# A nanobody against an E. coli protein disulfide oxidoreductase

How can a nanobody cover exposed hydrophobic side chains when charged ones lie right beside them? Burying a nonpolar surface is favorable, but taking a charge out of water is costly unless it finds a partner. This site, on a protein disulfide oxidoreductase from Escherichia coli, presents both kinds of surface.

Target sequence, possibly a single domain: RPLNKTKGCLIANFATVPTVTLASISEERPVLLYFWASWCGICRFTTPDVARLQSEGESVMTIALRSGNDGEVSRWLSRKRVTFPVVNDSGGEISRNWEISVTPTLVVVSKGQVVTTTSGWTSYWGMKLRLWRAAMF

Starting nanobody: QVQLQESGGGLVQPGGSLRLSCAASGSIFRFFVLGWYRQAPGKQRELVAAILIDGRTDYADSVKGRFTISRDNAKNTVYLQMNSLKPEDTAVYYCTAEDGYRPPEYWGQGTQVTVSS

The two are predicted to dock like this:
Amino acid sequence: RPLNKTKGCLIANFATVPTVTLASISEERPVLLYFWASWCGICRFTTPDVARLQSEGESVMTIALRSGNDGEVSRWLSRKRVTFPVVNDSGGEISRNWEISVTPTLVVVSKGQVVTTTSGWTSYWGMKLRLWRAAMF
Amino acid sequence: QVQLQESGGGLVQPGGSLRLSCAASGSIFRFFVLGWYRQAPGKQRELVAAILIDGRTDYADSVKGRFTISRDNAKNTVYLQMNSLKPEDTAVYYCTAEDGYRPPEYWGQGTQVTVSS
Repeated sequence: RPLNKTKGCLIANFATVPTVTLASISEERPVLLYFWASWCGICRFTTPDVARLQSEGESVMTIALRSGNDGEVSRWLSRKRVTFPVVNDSGGEISRNWEISVTPTLVVVSKGQVVTTTSGWTSYWGMKLRLWRAAMF
Repeated sequence: QVQLQESGGGLVQPGGSLRLSCAASGSIFRFFVLGWYRQAPGKQRELVAAILIDGRTDYADSVKGRFTISRDNAKNTVYLQMNSLKPEDTAVYYCTAEDGYRPPEYWGQGTQVTVSS
């Protein structure tokens, strides 16, 4: 079958995802949840690395914490040349429910279970290793 | 506590070059991101360039290819090499430091760069 043109992320609409379940999105392979913010200096560098992981086939979902309206978030990502999936958490409610108070924060989920949570700077290879380990166990 | 002091600003003709320096009172090794912002009169402060602790850089589109950020950890100094300057680059330039978790808390006093014929 031809490659799916929607592989990666093509959604310009950053509306809140109302019914995402961890088990559903992480059943076949680990999912990297990436909490980021436009005001976060480390995120300027982590965001391209997460986009690279996704372009290489890793499952990624990201949450934009208090980074403005959909237009502002879209412009920030466009400057970074990034198209990964984004849920816009402009009010911070999703991040609070996840107890996320620091960006960047990376949560690896496998089969509905949080395997690891890492806050602060993490390299591309650090993220790749965490995803690999979650897939093995 | 860190204090940042910019130097190297001044008046320059279009097409000219300047090198800004930012000296830190204290080690800059603990800052993951160092940056340069600028603010022209009547405009909002905007990022010009940022450098990550591992040496990767990010630039505003308006300066990409003309400006180069670098850091010298031994001299506790951050540099901004500005080439092919345009009148639109006229602004006060600020050095910044981030310890990794929050918006930049440490800002220099600023240095004026004026590009005019």

Residues are numbered sequentially along each chain, without an antibody numbering scheme. Every structure and every effect on binding described here is computed, not measured. Each trial makes substitutions in the parent, the best design so far, and is judged against it.

## The CDR loops and the target's helical face

Binder R56, in CDR2, lies against target F45 and forms a salt bridge with target D49, while G100, in CDR3, grazes target I42 and T103. Suppose someone claims that R56->G/G100->Y would impair predicted recognition. True?

True, and severely. The variant has no reliable pose, so its contacts are unknown. Glycine cannot replace arginine's charge or packing, and tyrosine may crowd the loop, but the two effects cannot be separated.

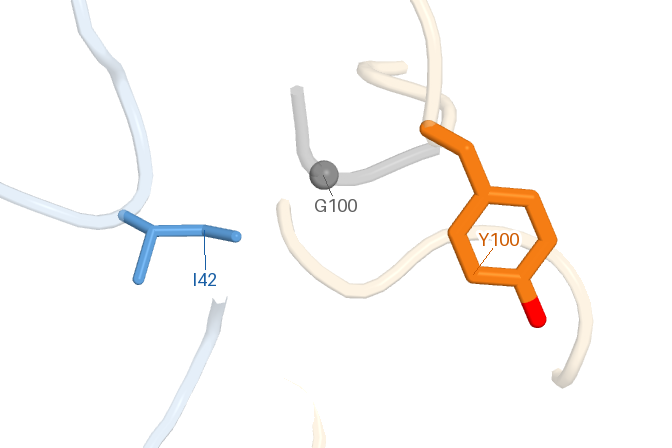
G100->Y near target I42, with the variant overlaid on the parent's pose, the old side chain gray, the new one orange and target residues blue. These views use one predicted model apiece and draw its polar contacts as dashes; the discussion ignores those that don't recur across predictions.

Binder F32, in CDR1, rests on target I42, and Y101, in CDR3, on target V102. Is F32->Y/Y101->T tolerated without loss of predicted affinity?

No, much is lost, and the complex cannot be placed with confidence. A new hydroxyl beside a nonpolar contact could be costly, as could removing the ring at 101.

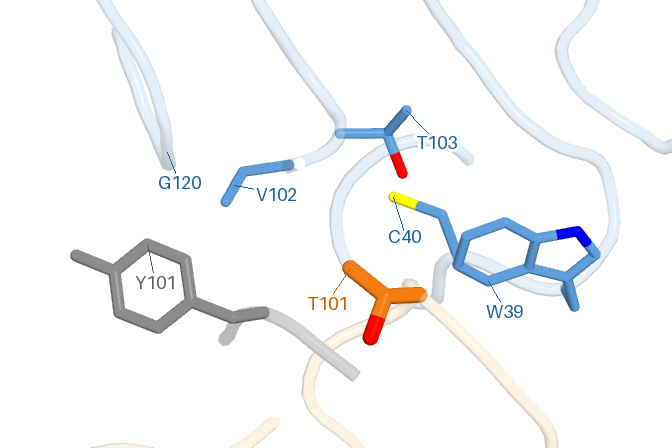
Y101->T overlaid on the parent's pose, near target W39, V102 and T103.

In CDR2, L52 touches target F45 and W121. D58 also touches F45 and pairs with target R44 and K80. Would you expect L52->F/D58->I to loosen the modelled hold?

Yes, it loosens, and the pose becomes uncertain. Isoleucine cannot form either salt bridge, and phenylalanine may be too bulky beside two target rings.

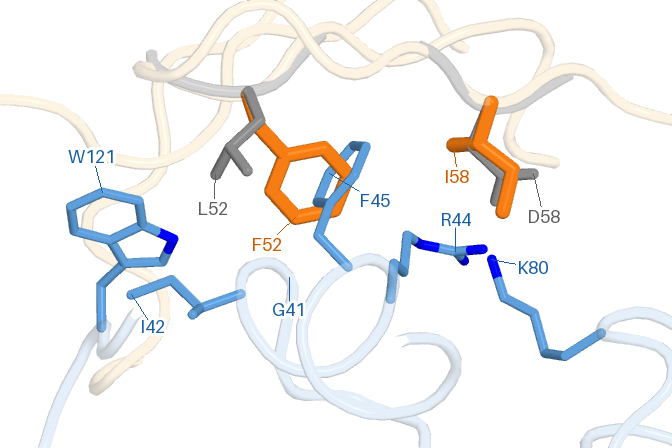
L52->F/D58->I overlaid on the parent's pose, with target R44, F45, K80 and W121.

Binder R56 offers a hydrocarbon stem to target F45 and a positive tip to D49. Does predicted binding survive R56->F intact?

No, it weakens sharply, with no dependable pose. This single substitution shows that an aromatic ring is no replacement for arginine here, probably because it leaves D49 without its partner.

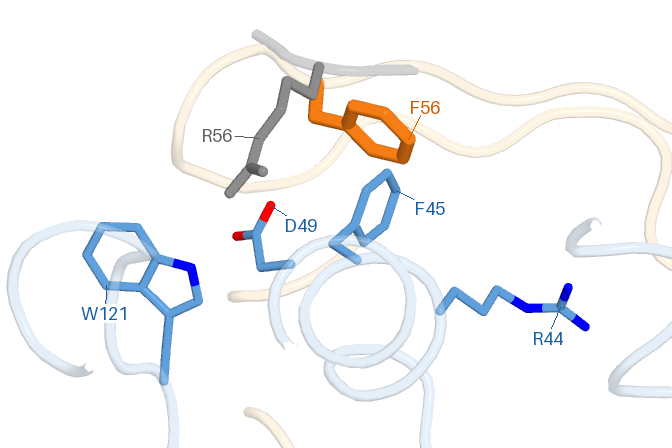
R56->F overlaid on the parent's pose, beside target F45 and D49.

Binder V33, in CDR1, nestles against target G41, I42 and F45, and R56 reaches F45 and D49. Would V33->H/R56->Q make a better binder in the model?

Probably not; it looks far worse, and no clear pose emerges. Glutamine lacks the charge for a salt bridge, while histidine may be too large and polar for valine's niche.

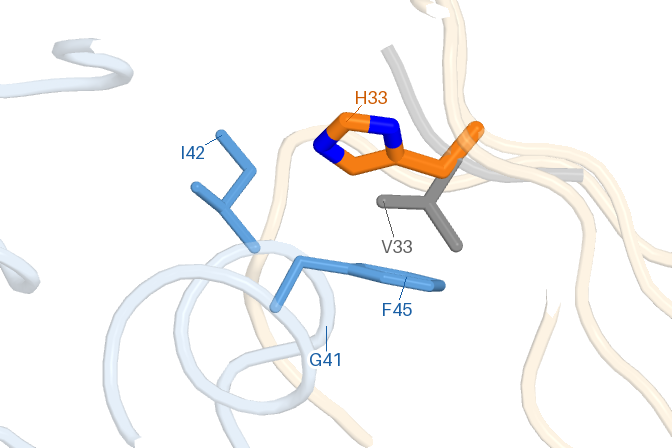
V33->H overlaid on the parent's pose, with target G41, I42 and F45.

Binder P103, in CDR3, leans on target W39, away from the contacts of R56 with F45 and D49. The claim is that R56->L/P103->M would impair predicted recognition. True?

True, by a wide margin, and the pose is unresolved. Leucine, like phenylalanine, offers nothing to D49. Losing proline's rigidity may add to the cost.

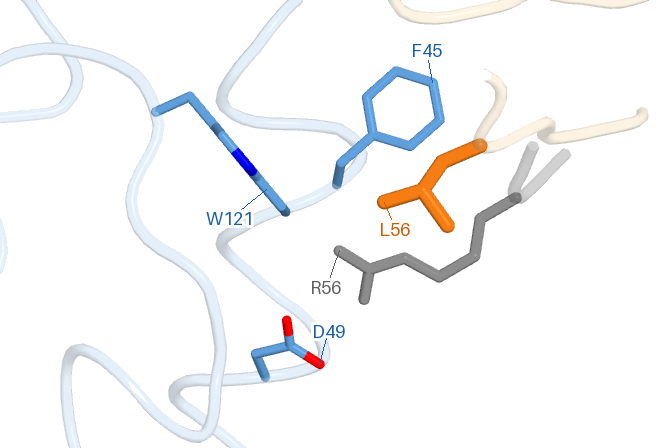
R56->L with target F45, D49 and W121.

Binder L52 sits against the rings of target F45 and W121. Is L52->A tolerated without loss of predicted affinity?

Yes, and affinity is even expected to improve. Alanine still touches both rings, and binder I53 and D54 now reach W121, although P103 leaves target W39. The smaller side chain probably lets CDR2 settle closer to the tryptophan. This variant becomes the parent.

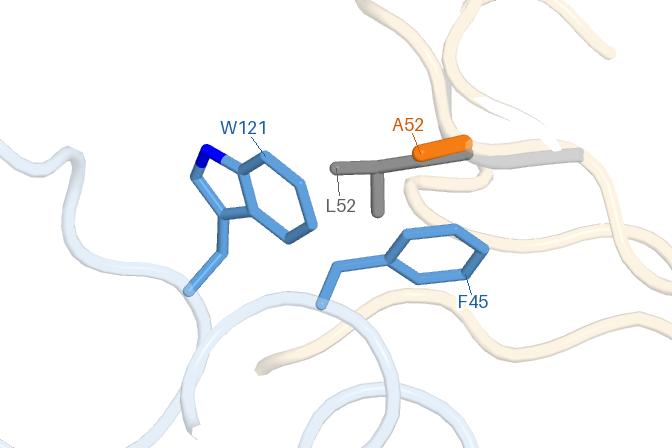
L52->A beside target F45 and W121.

## The rim of the interface

In the new parent, neither D99 nor Y101 of CDR3 keeps a steady contact with the target. Would you expect D99->S/Y101->R to loosen the modelled hold?

Yes, it loosens. S99 just brushes target I42, and R101 skims target S101, V102 and T103. Such faint contacts do not explain the loss.

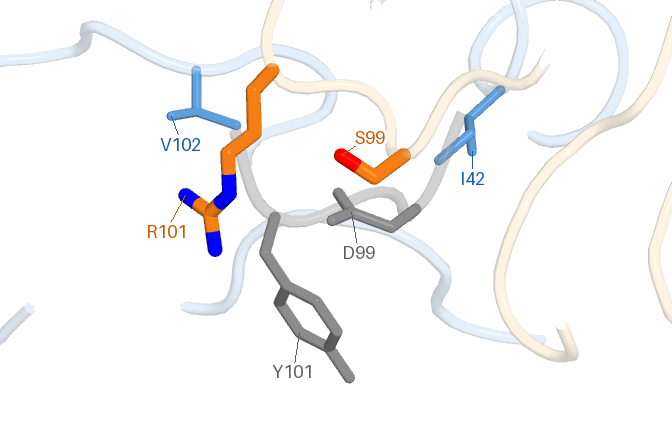
D99->S/Y101->R near target I42 and V102, with the parent overlaid on the new pose.

Binder D54 lies against target W121, and G100 lightly touches target I42 and G120. Does predicted binding survive D54->Q/G100->R intact?

No, it weakens. Q54 only grazes W121, and R100 makes glancing contact with I42, G120 and W121. Binder A52 also loses W121, and R56 loses a hydrogen bond that it makes in the parent to the backbone of target F45. The longer side chains may disturb the seating of CDR2.

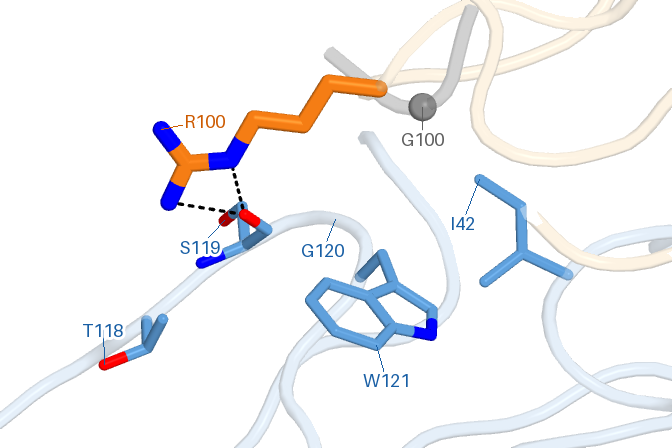
G100->R near target I42, G120 and W121.

Binder F29, in CDR1, has no lasting target contact, and neither does Y101. Would F29->S/Y101->R make a better binder in the model?

Probably, yes, and both substitutions are carried forward. Neither new residue holds a steady contact, so the interface offers no direct explanation. Y101->R also appears in a weaker variant above, which cautions against crediting it alone.

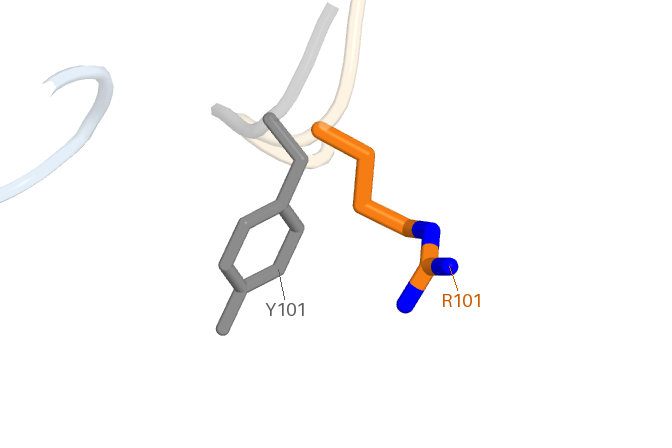
Y101->R, with no target residue close enough to draw.

## Contacts along the helix from target G41 to D49

Binder D58 pairs with target R44 and K80 and touches F45. E98, in CDR3, lies against target G41 and hydrogen-bonds to the backbone of I42. The claim is that D58->N/E98->Y would impair predicted recognition. True?

True, heavily, and no trustworthy pose remains. Asparagine keeps aspartate's size without its charge, and tyrosine is unlikely to mimic a carboxylate accepting a backbone hydrogen bond. Either change could be responsible.

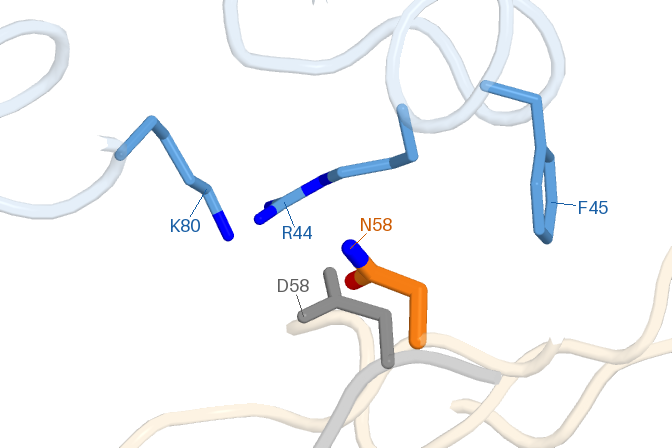
D58->N with target R44, F45 and K80.

Binder R56 engages the ring and backbone of target F45 as well as D49, while E98 meets target G41 and I42. Is R56->S/E98->D tolerated without loss of predicted affinity?

No, the loss is large and the pose is in doubt. Serine gives up arginine's reach and charge. Aspartate may be too short to reach the target backbone, but changing R56 could account for the result by itself.

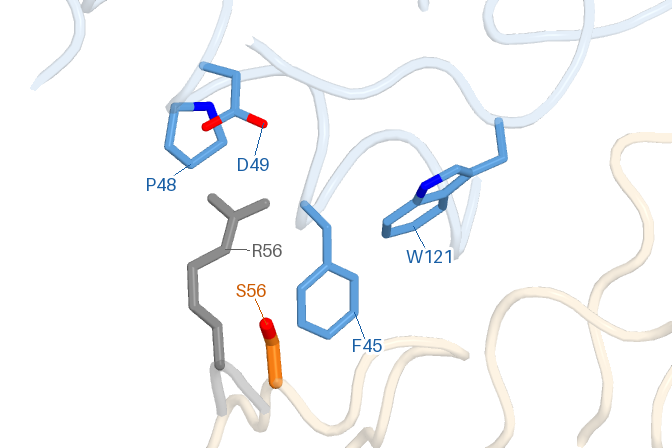
R56->S with target F45, P48 and D49.

Binder V33 touches target I42 and F45, and A52 touches target F45 and W121. Would you expect V33->T/A52->K to loosen the modelled hold?

Yes, greatly, leaving no convincing pose. Both substitutions bring polar groups to a hydrophobic patch, and lysine adds length where shortening helped. Their shares of the loss are unknown.

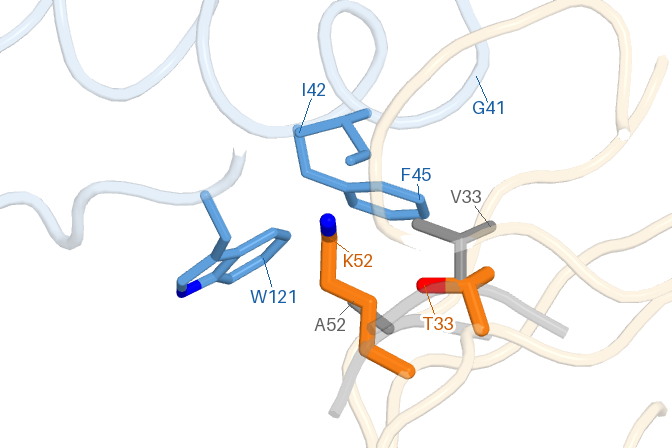
V33->T/A52->K overlaid on the parent's pose, with target I42, F45 and W121.

## The binding face and the residues around it

The CDR3 acids D99 and E105 make no steady contact with the target. Does predicted binding survive D99->S/E105->D intact?

Yes, it is about the same, and the parent is kept. S99 and D105 also stay clear of the target, consistent with these charges having no direct role in the interface.

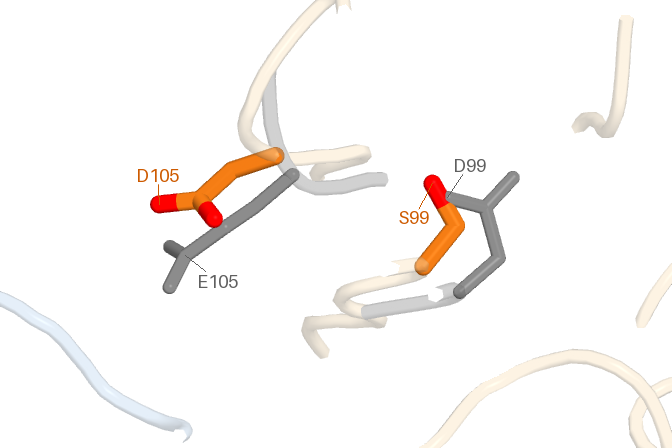
D99->S/E105->D, with no target residue close enough to draw.

Binder D58 sits by target R44 and K80, pairing with both and touching F45. Would D58->F make a better binder in the model?

Probably not; it looks far worse. F58 lies against R44 and F45, while binder F32 gains target G120 and binder R102 gains target W39, but both salt bridges are gone. The added packing apparently cannot replace them, which fits the poorer variants carrying isoleucine or asparagine here.

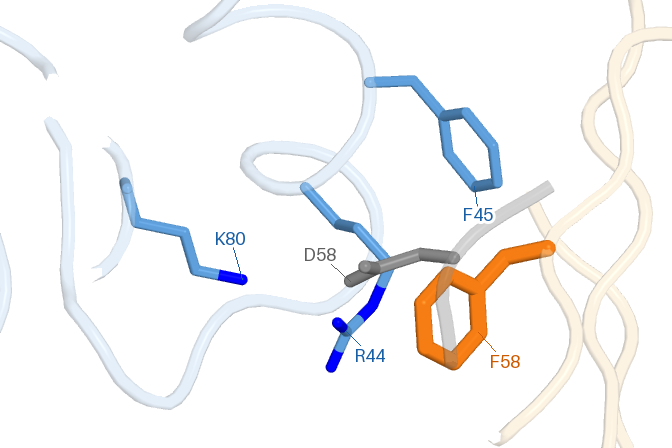
D58->F with target R44, F45 and K80.

Binder L34, in CDR1, and E105, in CDR3, both lack stable target contacts. The claim is that L34->M/E105->D would impair predicted recognition. True?

Not true; recognition is expected to improve, and this variant becomes the parent. Neither new residue engages the target. E105->D brings no gain alongside D99->S, so methionine may help, perhaps by adjusting the packing beneath CDR1, but it is never tested alone.

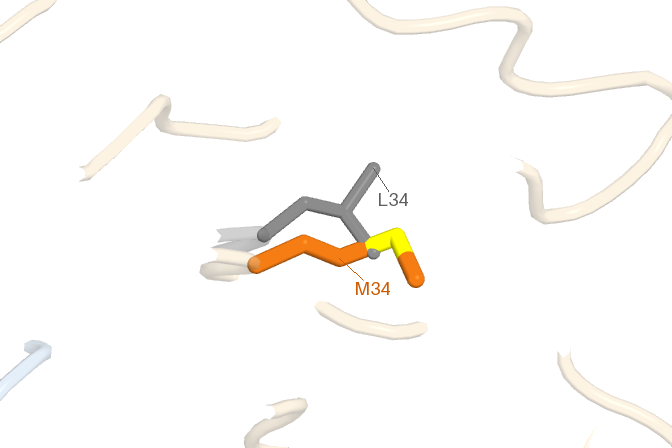
L34->M, with no target residue close enough to draw.

Binder A52 meets target F45 and W121, and R56 holds target F45 and D49. Is A52->F/R56->N tolerated without loss of predicted affinity?

No, it falls steeply, with no credible pose. Asparagine, like every other replacement tried at 56, removes the positive charge, and phenylalanine may crowd the space that suits alanine.

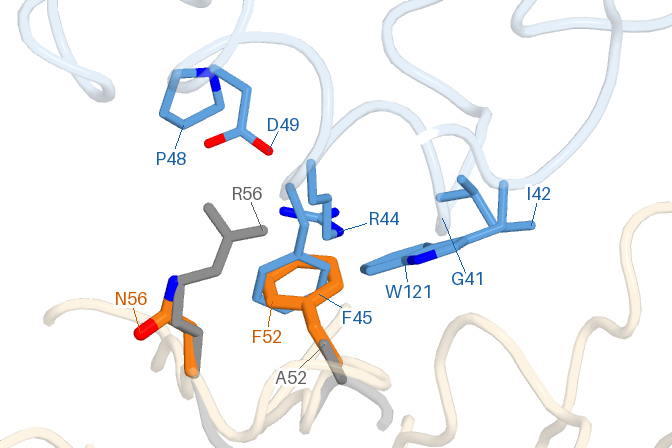
A52->F/R56->N overlaid on the parent's pose, with target F45, D49 and W121.

## What this target wants from a binder

The best design carries F29->S/L34->M/L52->A/Y101->R/E105->D. It is predicted to bind far better than the starting nanobody, with a confidently modelled interface.

Its sequence: QVQLQESGGGLVQPGGSLRLSCAASGSISRFFVMGWYRQAPGKQRELVAAIAIDGRTDYADSVKGRFTISRDNAKNTVYLQMNSLKPEDTAVYYCTAEDGRRPPDYWGQGTQVTVSS

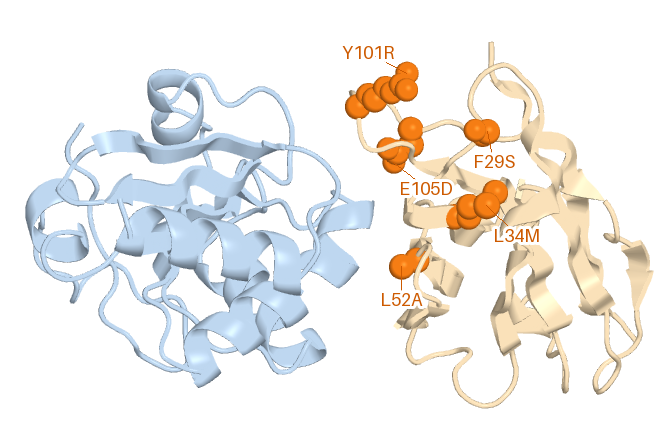
The final complex, with the target pale blue, the binder pale orange and side chains that differ from the start as orange spheres.

The predictions favor a close nonpolar fit over target I42, F45 and W121. Binder F32, V33, A50 and A52 supply it, with I53 and D54 also against W121. Position 52 does better with alanine than leucine, and variants with bulky or polar replacements at 32, 33 or 52 fare worse, though always alongside another substitution.

Around that patch, the predictions favor complementary charges: arginine at binder 56 for target D49, and aspartate at 58 for target R44 and K80. These have the firmest support, since each is replaced alone at great computed cost. Binder E98 hydrogen-bonds to the backbone of target G41 and I42, while framework L47 rests on target R44 and framework D61 pairs with target R79.

Positions without direct contacts can yield predicted gains, for reasons that remain unclear. Above all, the predictions argue against crowding the hydrophobic patch or trading its neighboring salt bridges for extra packing.